The target is an RNA 2',3'-cyclic phosphodiesterase from Candidatus Moranbacteria: MQKRLFVAISLPEDIKKRLFRFVEKEYRNLPVKWVRKENFHITLNFLGYILDENVLDICHSIEALAQNFQSFDLKFLGAELGPNSKAKKMIWIRGEKNKELSEFKYQLDKALGFFTREKKDFRPHITLGRIQKKEWKIISPPLKIEKNFEFSAPVSSIELFESKFEKGKRVYYVLESFSLR

The starting design is a 72-residue minibinder with three helices: DLSEGEIQDSLEDIYELEDEENFDEAIERAEALRRKLVRQARRSGESAREILSRALRYLRRFLPAARRERRQ

Modelled complex:
């Protein structure tokens, strides 16, 4: 049997509530499939479909890595379209580059990633929703998403999530949480 | 031919589409990517084939699972 897995940083409940209220206040009528409040997170590595017998080795690798990193904070700046100016597919909250996170991400990808990216350019983000391409294209004039929304998020642990599609909904379960130092 | 970075970007997009329950588009893009990578693998030397084989194995696991989710 297999599980659909990803590695992510969880967000505190108060930050999830603030993100939800921000979306409702600023963007509620846009043609976007919005991420549900409980599902807001910062993705580090999508693992995909992993055989059950391989899950324990993944956990050991993340645990060993987490033990070498101190807790840190991430700073988030505001809403924009992403992932880049040529491919505007989603609305997200962009974070600042962070040296601790960039190093952790690089080492995580080396240990577990399908392909290893270069370390230097990782910036965290929190996806708010995916643009509905058909309806978005007909908006006139074209929308510009650019809004300041600053906060800090503490990072004291890394989570291994299982993503399940249950009763017509995407649900995330924490399989394991790995404390940073 | 697609670079490692382009392959990785495509796999991430496909994963995100499935996660967001856009199964039709996720499956369509995965099928298209698989066809491109099969053609690229036929033209490639042995050193490039490992990277392509890993991507093709990922898609082989992805497609049946995503189709099952869509039927739910």
């Amino acid at each position: 049997m297999q599980k659909r897995l990803f590695v992510a940083i969880s967000l505190p409940e108060d930050i999830k509530k603030r993100l939800f209220r921000f979306v409702e206040k600023e963007y509620r009528n846009l043609p976007v499939k919005w991420v549900r409040k409980e599902n807001f997170h910062i993705t580090l590595n999508f693992l995909g479909y992993i055989l059950d017998e391989n899950v324990l080795d993944i956990c050991h690798s993340i645990e060993a890595l987490a033990q070498n990193f101190q807790s840190f904070d991430l700073k988030f700046l505001g809403a924009e379209l992403g992932p880049n100016s040529k491919a505007k597919k989603m609305i997200w909250i962009r974070g600042e580059k962070n040296k601790e996170l960039s190093e952790f991400k690089y080492q995580l990808d080396k240990a577990l990633g399908f392909f290893t990216r270069e370390k230097k350019d990782f910036r965290p983000h929190i996806t708010l929703g995916r643009i509905q391409k058909k309806e978005w294209k007909i908006i006139s004039p074209p929308l510009k998403i650019e809004k300041n929304f600053e906060f800090s998020a503490p990072v004291s642990s890394i989570e291994l999530f299982e993503s399940k599609f249950e009763k017509g909904k995407r649900v995330y379960y924490v399989l394991e949480s790995f404390s940073l130092r | 031919d697609l670079s490692e970075g382009e392959i990785q970007d495509s796999l991430e997009d496909i994963y995100e589409l499935e996660d967001e329950e856009n199964f039709d588009e996720a499956i369509e893009r995965a099928e298209a990517l698989r066809r491109k990578l099969v053609r690229q693998a036929r033209r490639s030397g042995e050193s490039a084939r490992e990277i392509l084989s890993r991507a093709l194995r990922y898609l082989r696991r992805f497609l049946p699972a995503a189709r099952r989710e869509r039927r739910q």

The site on the target combines aromatic residues, including Phe46, Tyr49, Phe114 and Phe115, with positively charged ones, including Arg4, Arg117, Arg130 and Arg170. The binder meets it mainly through helices 1 and 3. All structures and binding outcomes here come from computation, not from measurement.

Each mutant is built on and compared with the incumbent, the best design so far. Swaps always refer to binder positions.

## Mutant 1: F62Y

Phe62, in binder helix 3, only grazes the target's Tyr49. With tyrosine in its place, predicted affinity falls, and the starting design remains the incumbent. The new ring rests against Tyr49, but binder helix 1 loses contacts with target Phe46, Arg130 and Tyr172. The local gain may come at the cost of fit elsewhere.

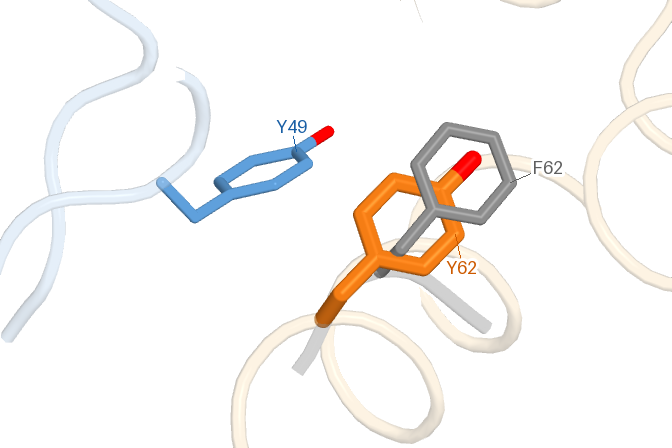
F62Y beside target Tyr49, with the old side chain in gray, the new one in orange and the target in blue. Only one of the repeated predictions is pictured each time, with dashes for its possible hydrogen bonds; a bond that most other predictions lack is treated as absent in the text.

## Mutant 2: A66S

A turn along helix 3, Ala66 also brushes target Tyr49. Swapping it for serine makes predicted affinity fall sharply. No reliable bound arrangement emerges, so contacts cannot explain the loss. Serine's weaker preference for helices is one possible cause.

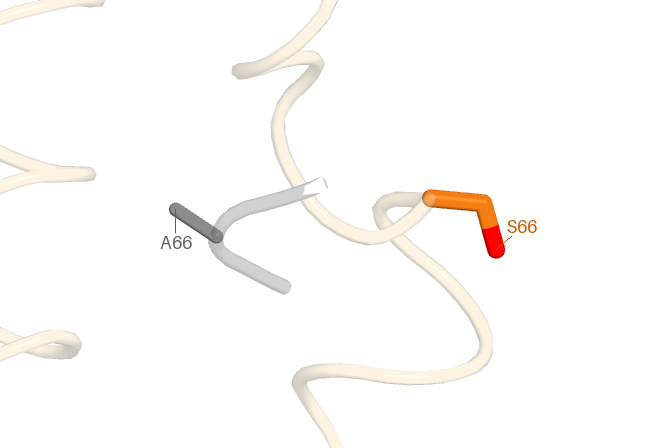
A66S laid onto the incumbent's pose, with no target residue near enough to draw.

## Mutant 3: A65T

Threonine replaces Ala65, which lies against target Tyr49. Predicted affinity falls steeply. Thr65 keeps that contact, and binder Tyr58 and Phe62 join it, while binder Gln8 and Leu11 lose target Phe46. A bulkier, branched side chain here may tilt the binder.

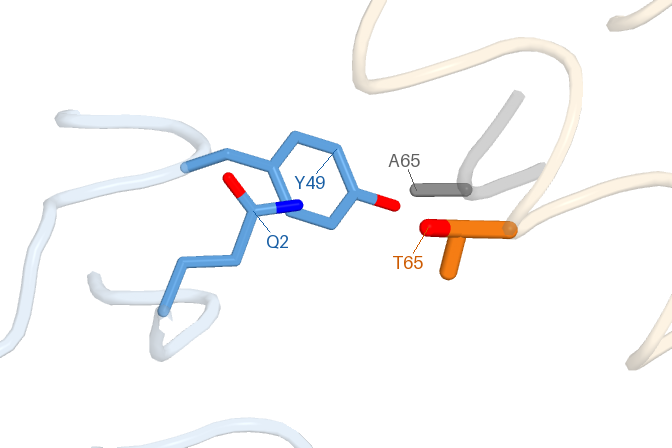
A65T with target Gln2 and Tyr49.

## Mutant 4: L17R and A66G

Leu17 in helix 1 leans on target Arg130, while Ala66 sits at the edge of target Tyr49. Together these swaps bring a large fall in predicted affinity, and the binder's placement becomes uncertain. Arg17 could repel Arg130 and glycine could loosen helix 3, but their effects cannot be separated.

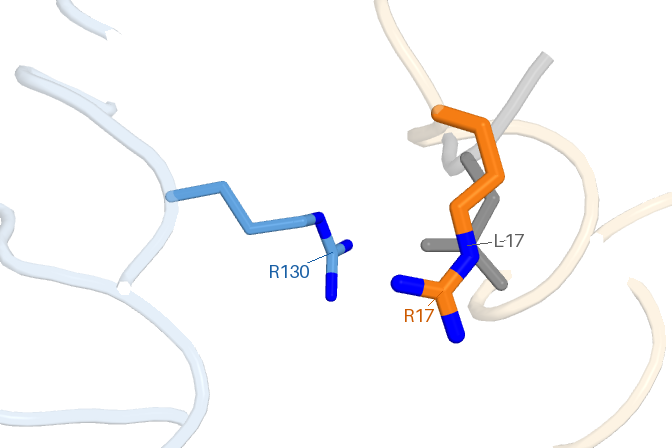
L17R laid onto the incumbent's pose, beside target Arg130.

## Mutant 5: E12N

Glu12 in helix 1 touches target Phe46 and forms a salt bridge with target Arg117. Neutral asparagine leaves predicted affinity about the same and is not kept. Asn12 still touches Phe46, so the lost bridge seems either dispensable or offset by new contacts, such as a hydrogen bond from binder Tyr15 to the backbone of target Leu5.

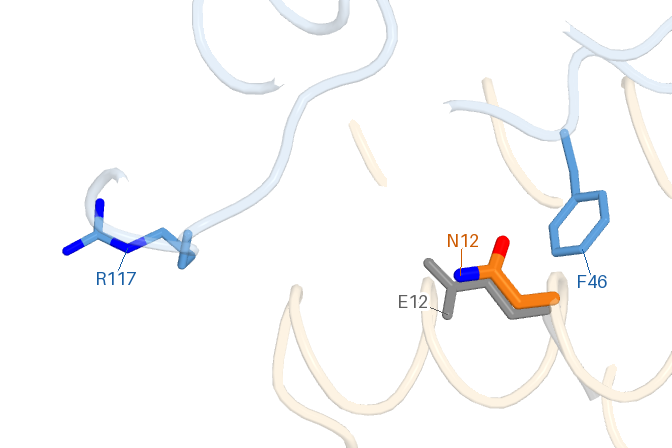
E12N with target Phe46 and Arg117.

## Mutant 6: R54G

Arg54 in helix 3 lies against target Phe114 and hydrogen-bonds to its backbone. When glycine removes the side chain, predicted affinity holds steady, and the incumbent stays. Gly54 scarcely reaches Phe114, suggesting that the arginine's contacts bring little net benefit.

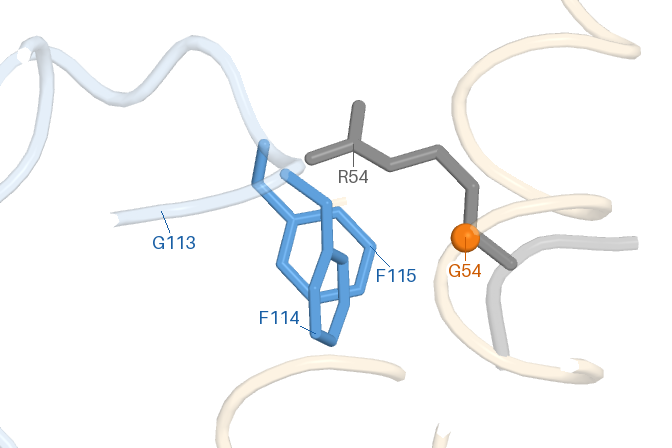
R54G with target Gly113, Phe114 and Phe115.

## Mutant 7: L11I and D19K

In helix 1, Leu11 touches target Phe46 and Phe115. Asp19 forms salt bridges with target Arg4 and Arg170 and hydrogen bonds with target Ser163 and Tyr172. Predicted affinity falls heavily with this pair, and no dependable complex is modelled. Putting lysine between arginines is the likelier cause, though isoleucine may contribute.

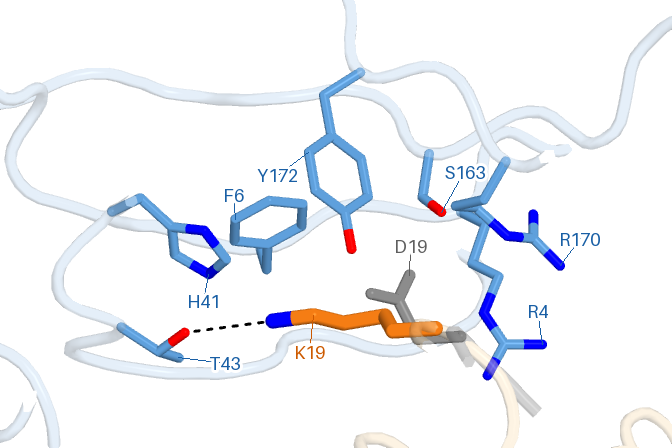
D19K among target residues including Arg4, Ser163, Arg170 and Tyr172.

## Mutant 8: L11I and Y15E

The same Leu11 swap now accompanies a change at Tyr15, whose ring sits among target Arg4, Phe6, Phe46 and Gly48. The result is a steep fall in predicted affinity. Glu15 gains a salt bridge to Arg4 but loses Phe6 and Gly48, and Ile11 loses Phe46. The new charge pair apparently cannot repay the lost packing, although neither swap is tested alone.

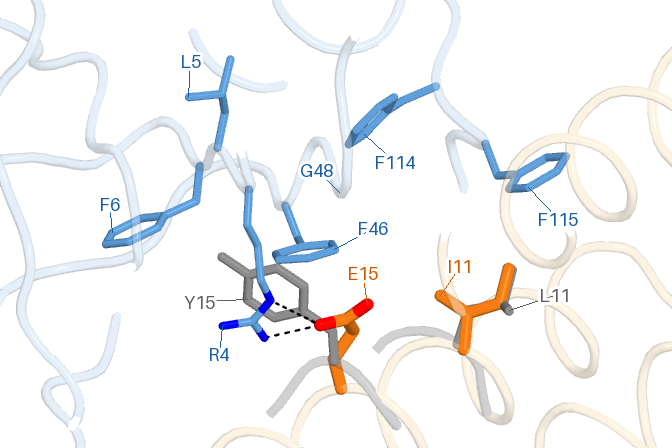
Y15E and L11I with target residues including Arg4, Phe6, Phe46 and Phe115.

## Mutant 9: Y15W and E18Q

Tyr15, beside target Phe6 and Phe46, becomes tryptophan. Glu18, which makes a salt bridge to target Arg4 and a hydrogen bond to target Tyr49, becomes glutamine. Predicted affinity rises, and this mutant becomes the incumbent.

Trp15 keeps the tyrosine's contacts and also reaches target Leu5, while Gln18 hydrogen-bonds to Arg4 and Tyr49. The larger ring plausibly fills the space better, but the credit belongs to the pair.

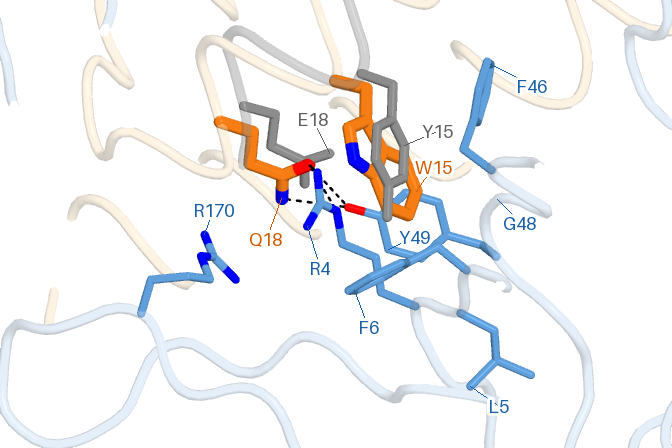
Y15W and E18Q with target residues including Arg4, Leu5, Phe46 and Tyr49.

## Mutant 10: E16D

Glu16 in helix 1 pairs with target Arg130. Shortening it to aspartate makes no appreciable difference to predicted affinity, so glutamate stays. Asp16 preserves the salt bridge, though binder Asp13 loses its own to Arg130. Either length of acid seems to serve.

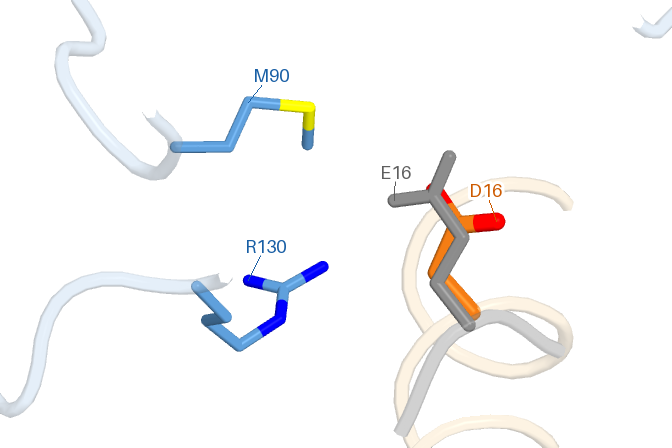
E16D with target Met90 and Arg130.

## Mutant 11: A55F

Ala55 in helix 3 makes only glancing contact with target Phe115. With phenylalanine there, predicted affinity is essentially unchanged, and the swap is dropped. The ring finds no lasting partner on the target, which probably explains why its bulk adds nothing.

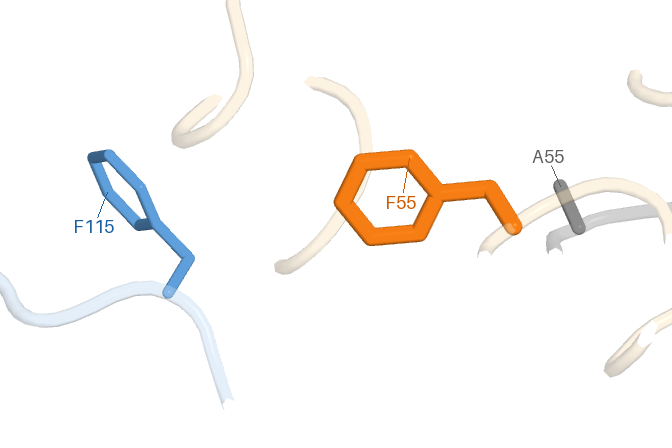
A55F with target Phe115.

## Mutant 12: A65G

This swap removes the methyl group that Ala65 rests on target Tyr49. Predicted affinity rises, and Gly65 joins Trp15 and Gln18 in the incumbent. The backbone at position 65 now hydrogen-bonds to Tyr49. Glycine usually costs helix stability, but here it may allow a closer approach, which would also fit the loss with threonine.

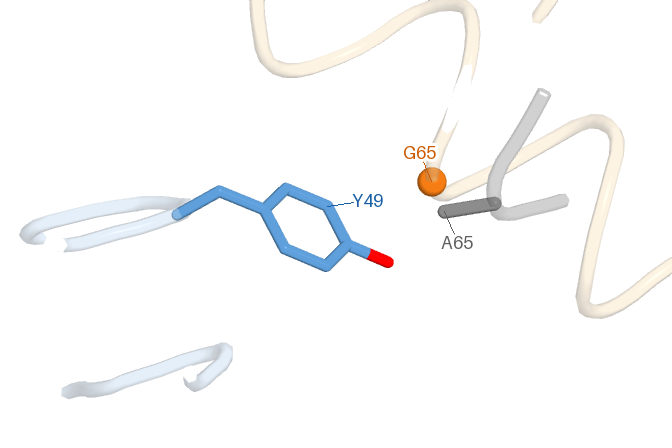
A65G with target Tyr49.

## Mutant 13: W15Y and G65A

Trp15, which reaches target Leu5, and Gly65, bonded to target Tyr49, both revert to their starting residues. Predicted affinity falls far below the incumbent's. The Leu5 contact and the backbone bond to Tyr49 both disappear. This supports the joint value of Trp15 and Gly65 without revealing the share of each.

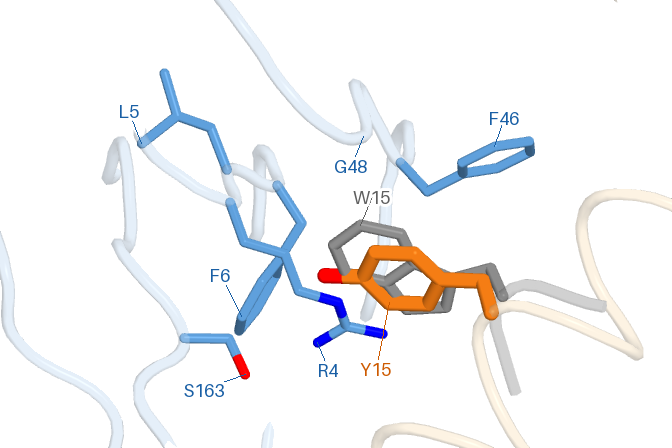
W15Y with target residues including Arg4, Leu5, Phe6 and Phe46.

## Mutant 14: Q8H

Gln8, early in helix 1, touches Phe115 and Arg117 in a target loop. With histidine, predicted affinity rises, and the swap is carried forward. His8 retains those partners and adds target Phe46 and Phe114, so a flat ring appears to suit this aromatic cluster. New hydrogen bonds, from binder Glu4 to target Thr116 and from binder Tyr58 to the Phe46 backbone, may also help.

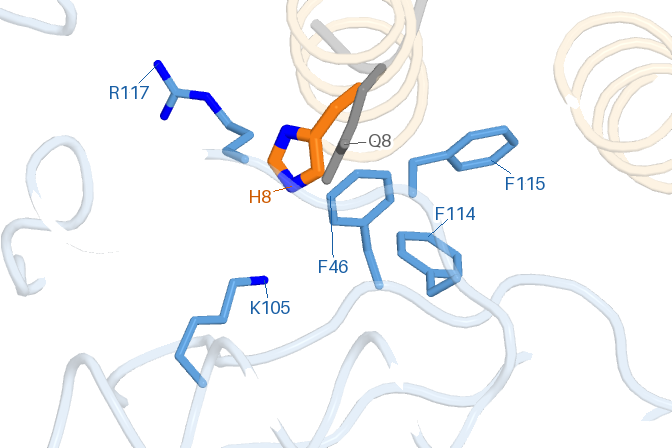
Q8H with target Phe46, Lys105, Phe114, Phe115 and Arg117.

## Mutant 15: E12Y

In the incumbent, Glu12 contacts just Phe46 on the target. Tyrosine leaves predicted affinity roughly level and is not adopted. Tyr12 additionally reaches target Thr43, but this result and the earlier one with asparagine suggest a tolerant position.

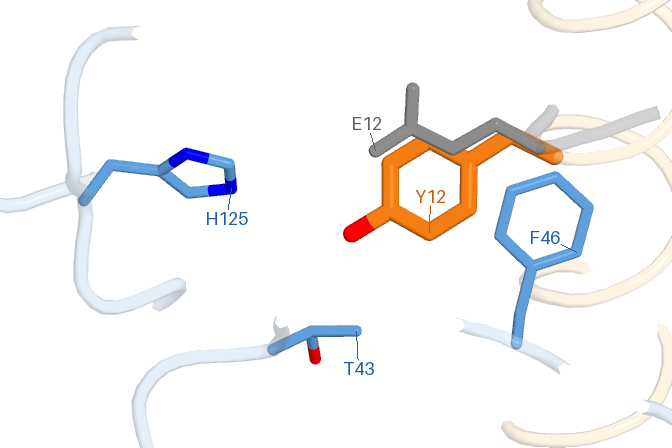
E12Y with target Thr43, Phe46 and His125.

## Mutant 16: W15Y and Q18Y

Tyrosines replace Trp15, nestled by target Leu5, Phe6 and Phe46, and Gln18, hydrogen-bonded to target Arg4 and Tyr49. A sharp fall in predicted affinity follows, with no trustworthy placement of the binder. Position 15 may be underfilled or position 18 crowded, but there are no contacts to confirm either idea.

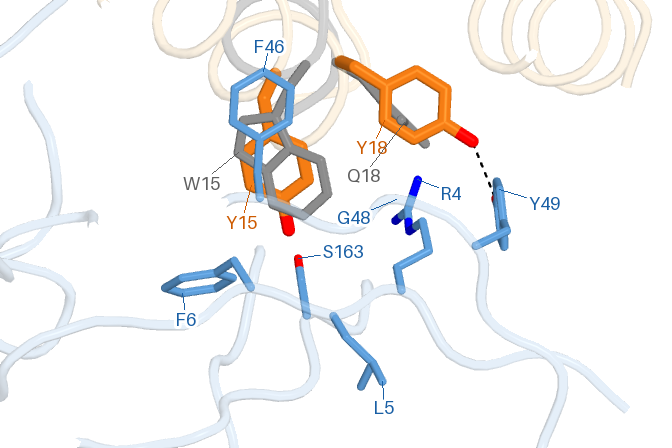
W15Y and Q18Y with target residues including Arg4, Leu5, Phe46 and Tyr49.

## Mutant 17: E20M

Glu20, at the end of helix 1, forms a salt bridge with target Arg130. Predicted affinity hardly moves with methionine, and the incumbent stands. Met20 lies along target Lys33, Val35, Gly129 and Arg130, so broader packing may make up for the lost charge pair.

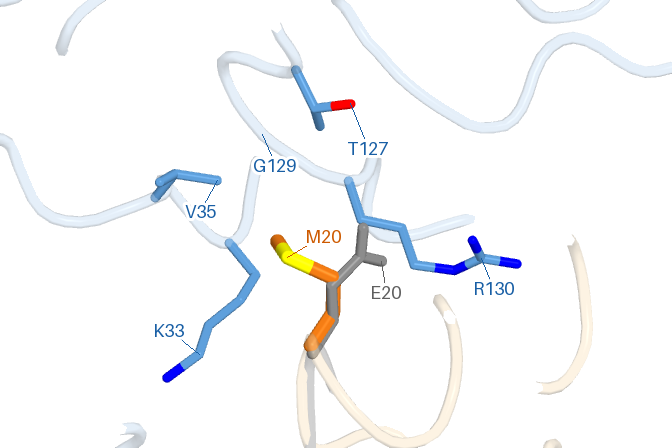
E20M with target Lys33, Val35, Thr127, Gly129 and Arg130.

## The final design

The best design overall is mutant 14, which carries Q8H, Y15W, E18Q and A65G: DLSEGEIHDSLEDIWELQDEENFDEAIERAEALRRKLVRQARRSGESAREILSRALRYLRRFLPGARRERRQ

Its predicted affinity is far above that of the starting design, and its interface is modelled with confidence.

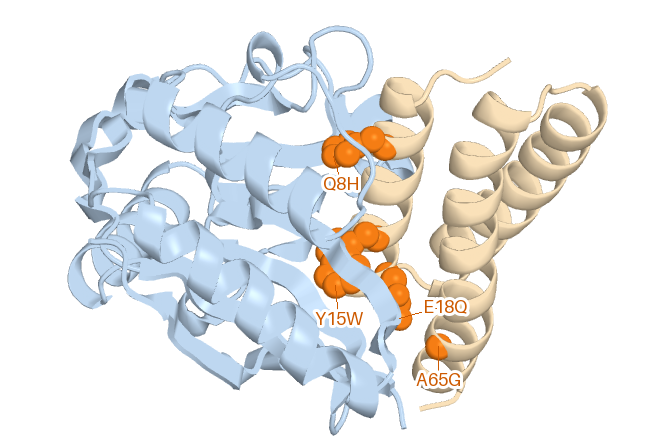
The final complex, with the target in pale blue, the binder in pale orange and the side chains that differ from the start as orange spheres.

## What this target wants

On binder helix 1, the predictions favor rings facing the target's aromatic surface: histidine at position 8 against Phe46, Phe114 and Phe115, and tryptophan at 15 against Leu5, Phe6 and Phe46. The tryptophan is favored together with a hydrogen-bonding glutamine at 18. An acid at 19, between target Arg4 and Arg170, looks worth preserving. On helix 3, they favor glycine at 65, with its backbone close to target Tyr49, and keeping Phe62 and Ala66. Binder Tyr58 also makes broad contact, but is never varied.

Binder positions 12, 16, 20, 54 and 55 tolerate the swaps tried, without predicted gain. The predictions argue against tyrosine at 62, threonine at 65 and serine at 66, all positions near target Tyr49. On the weaker evidence of paired swaps, they also discourage positive charge at 17 or 19, isoleucine at 11, a smaller or acidic residue at 15, tyrosine at 18 and glycine at 66.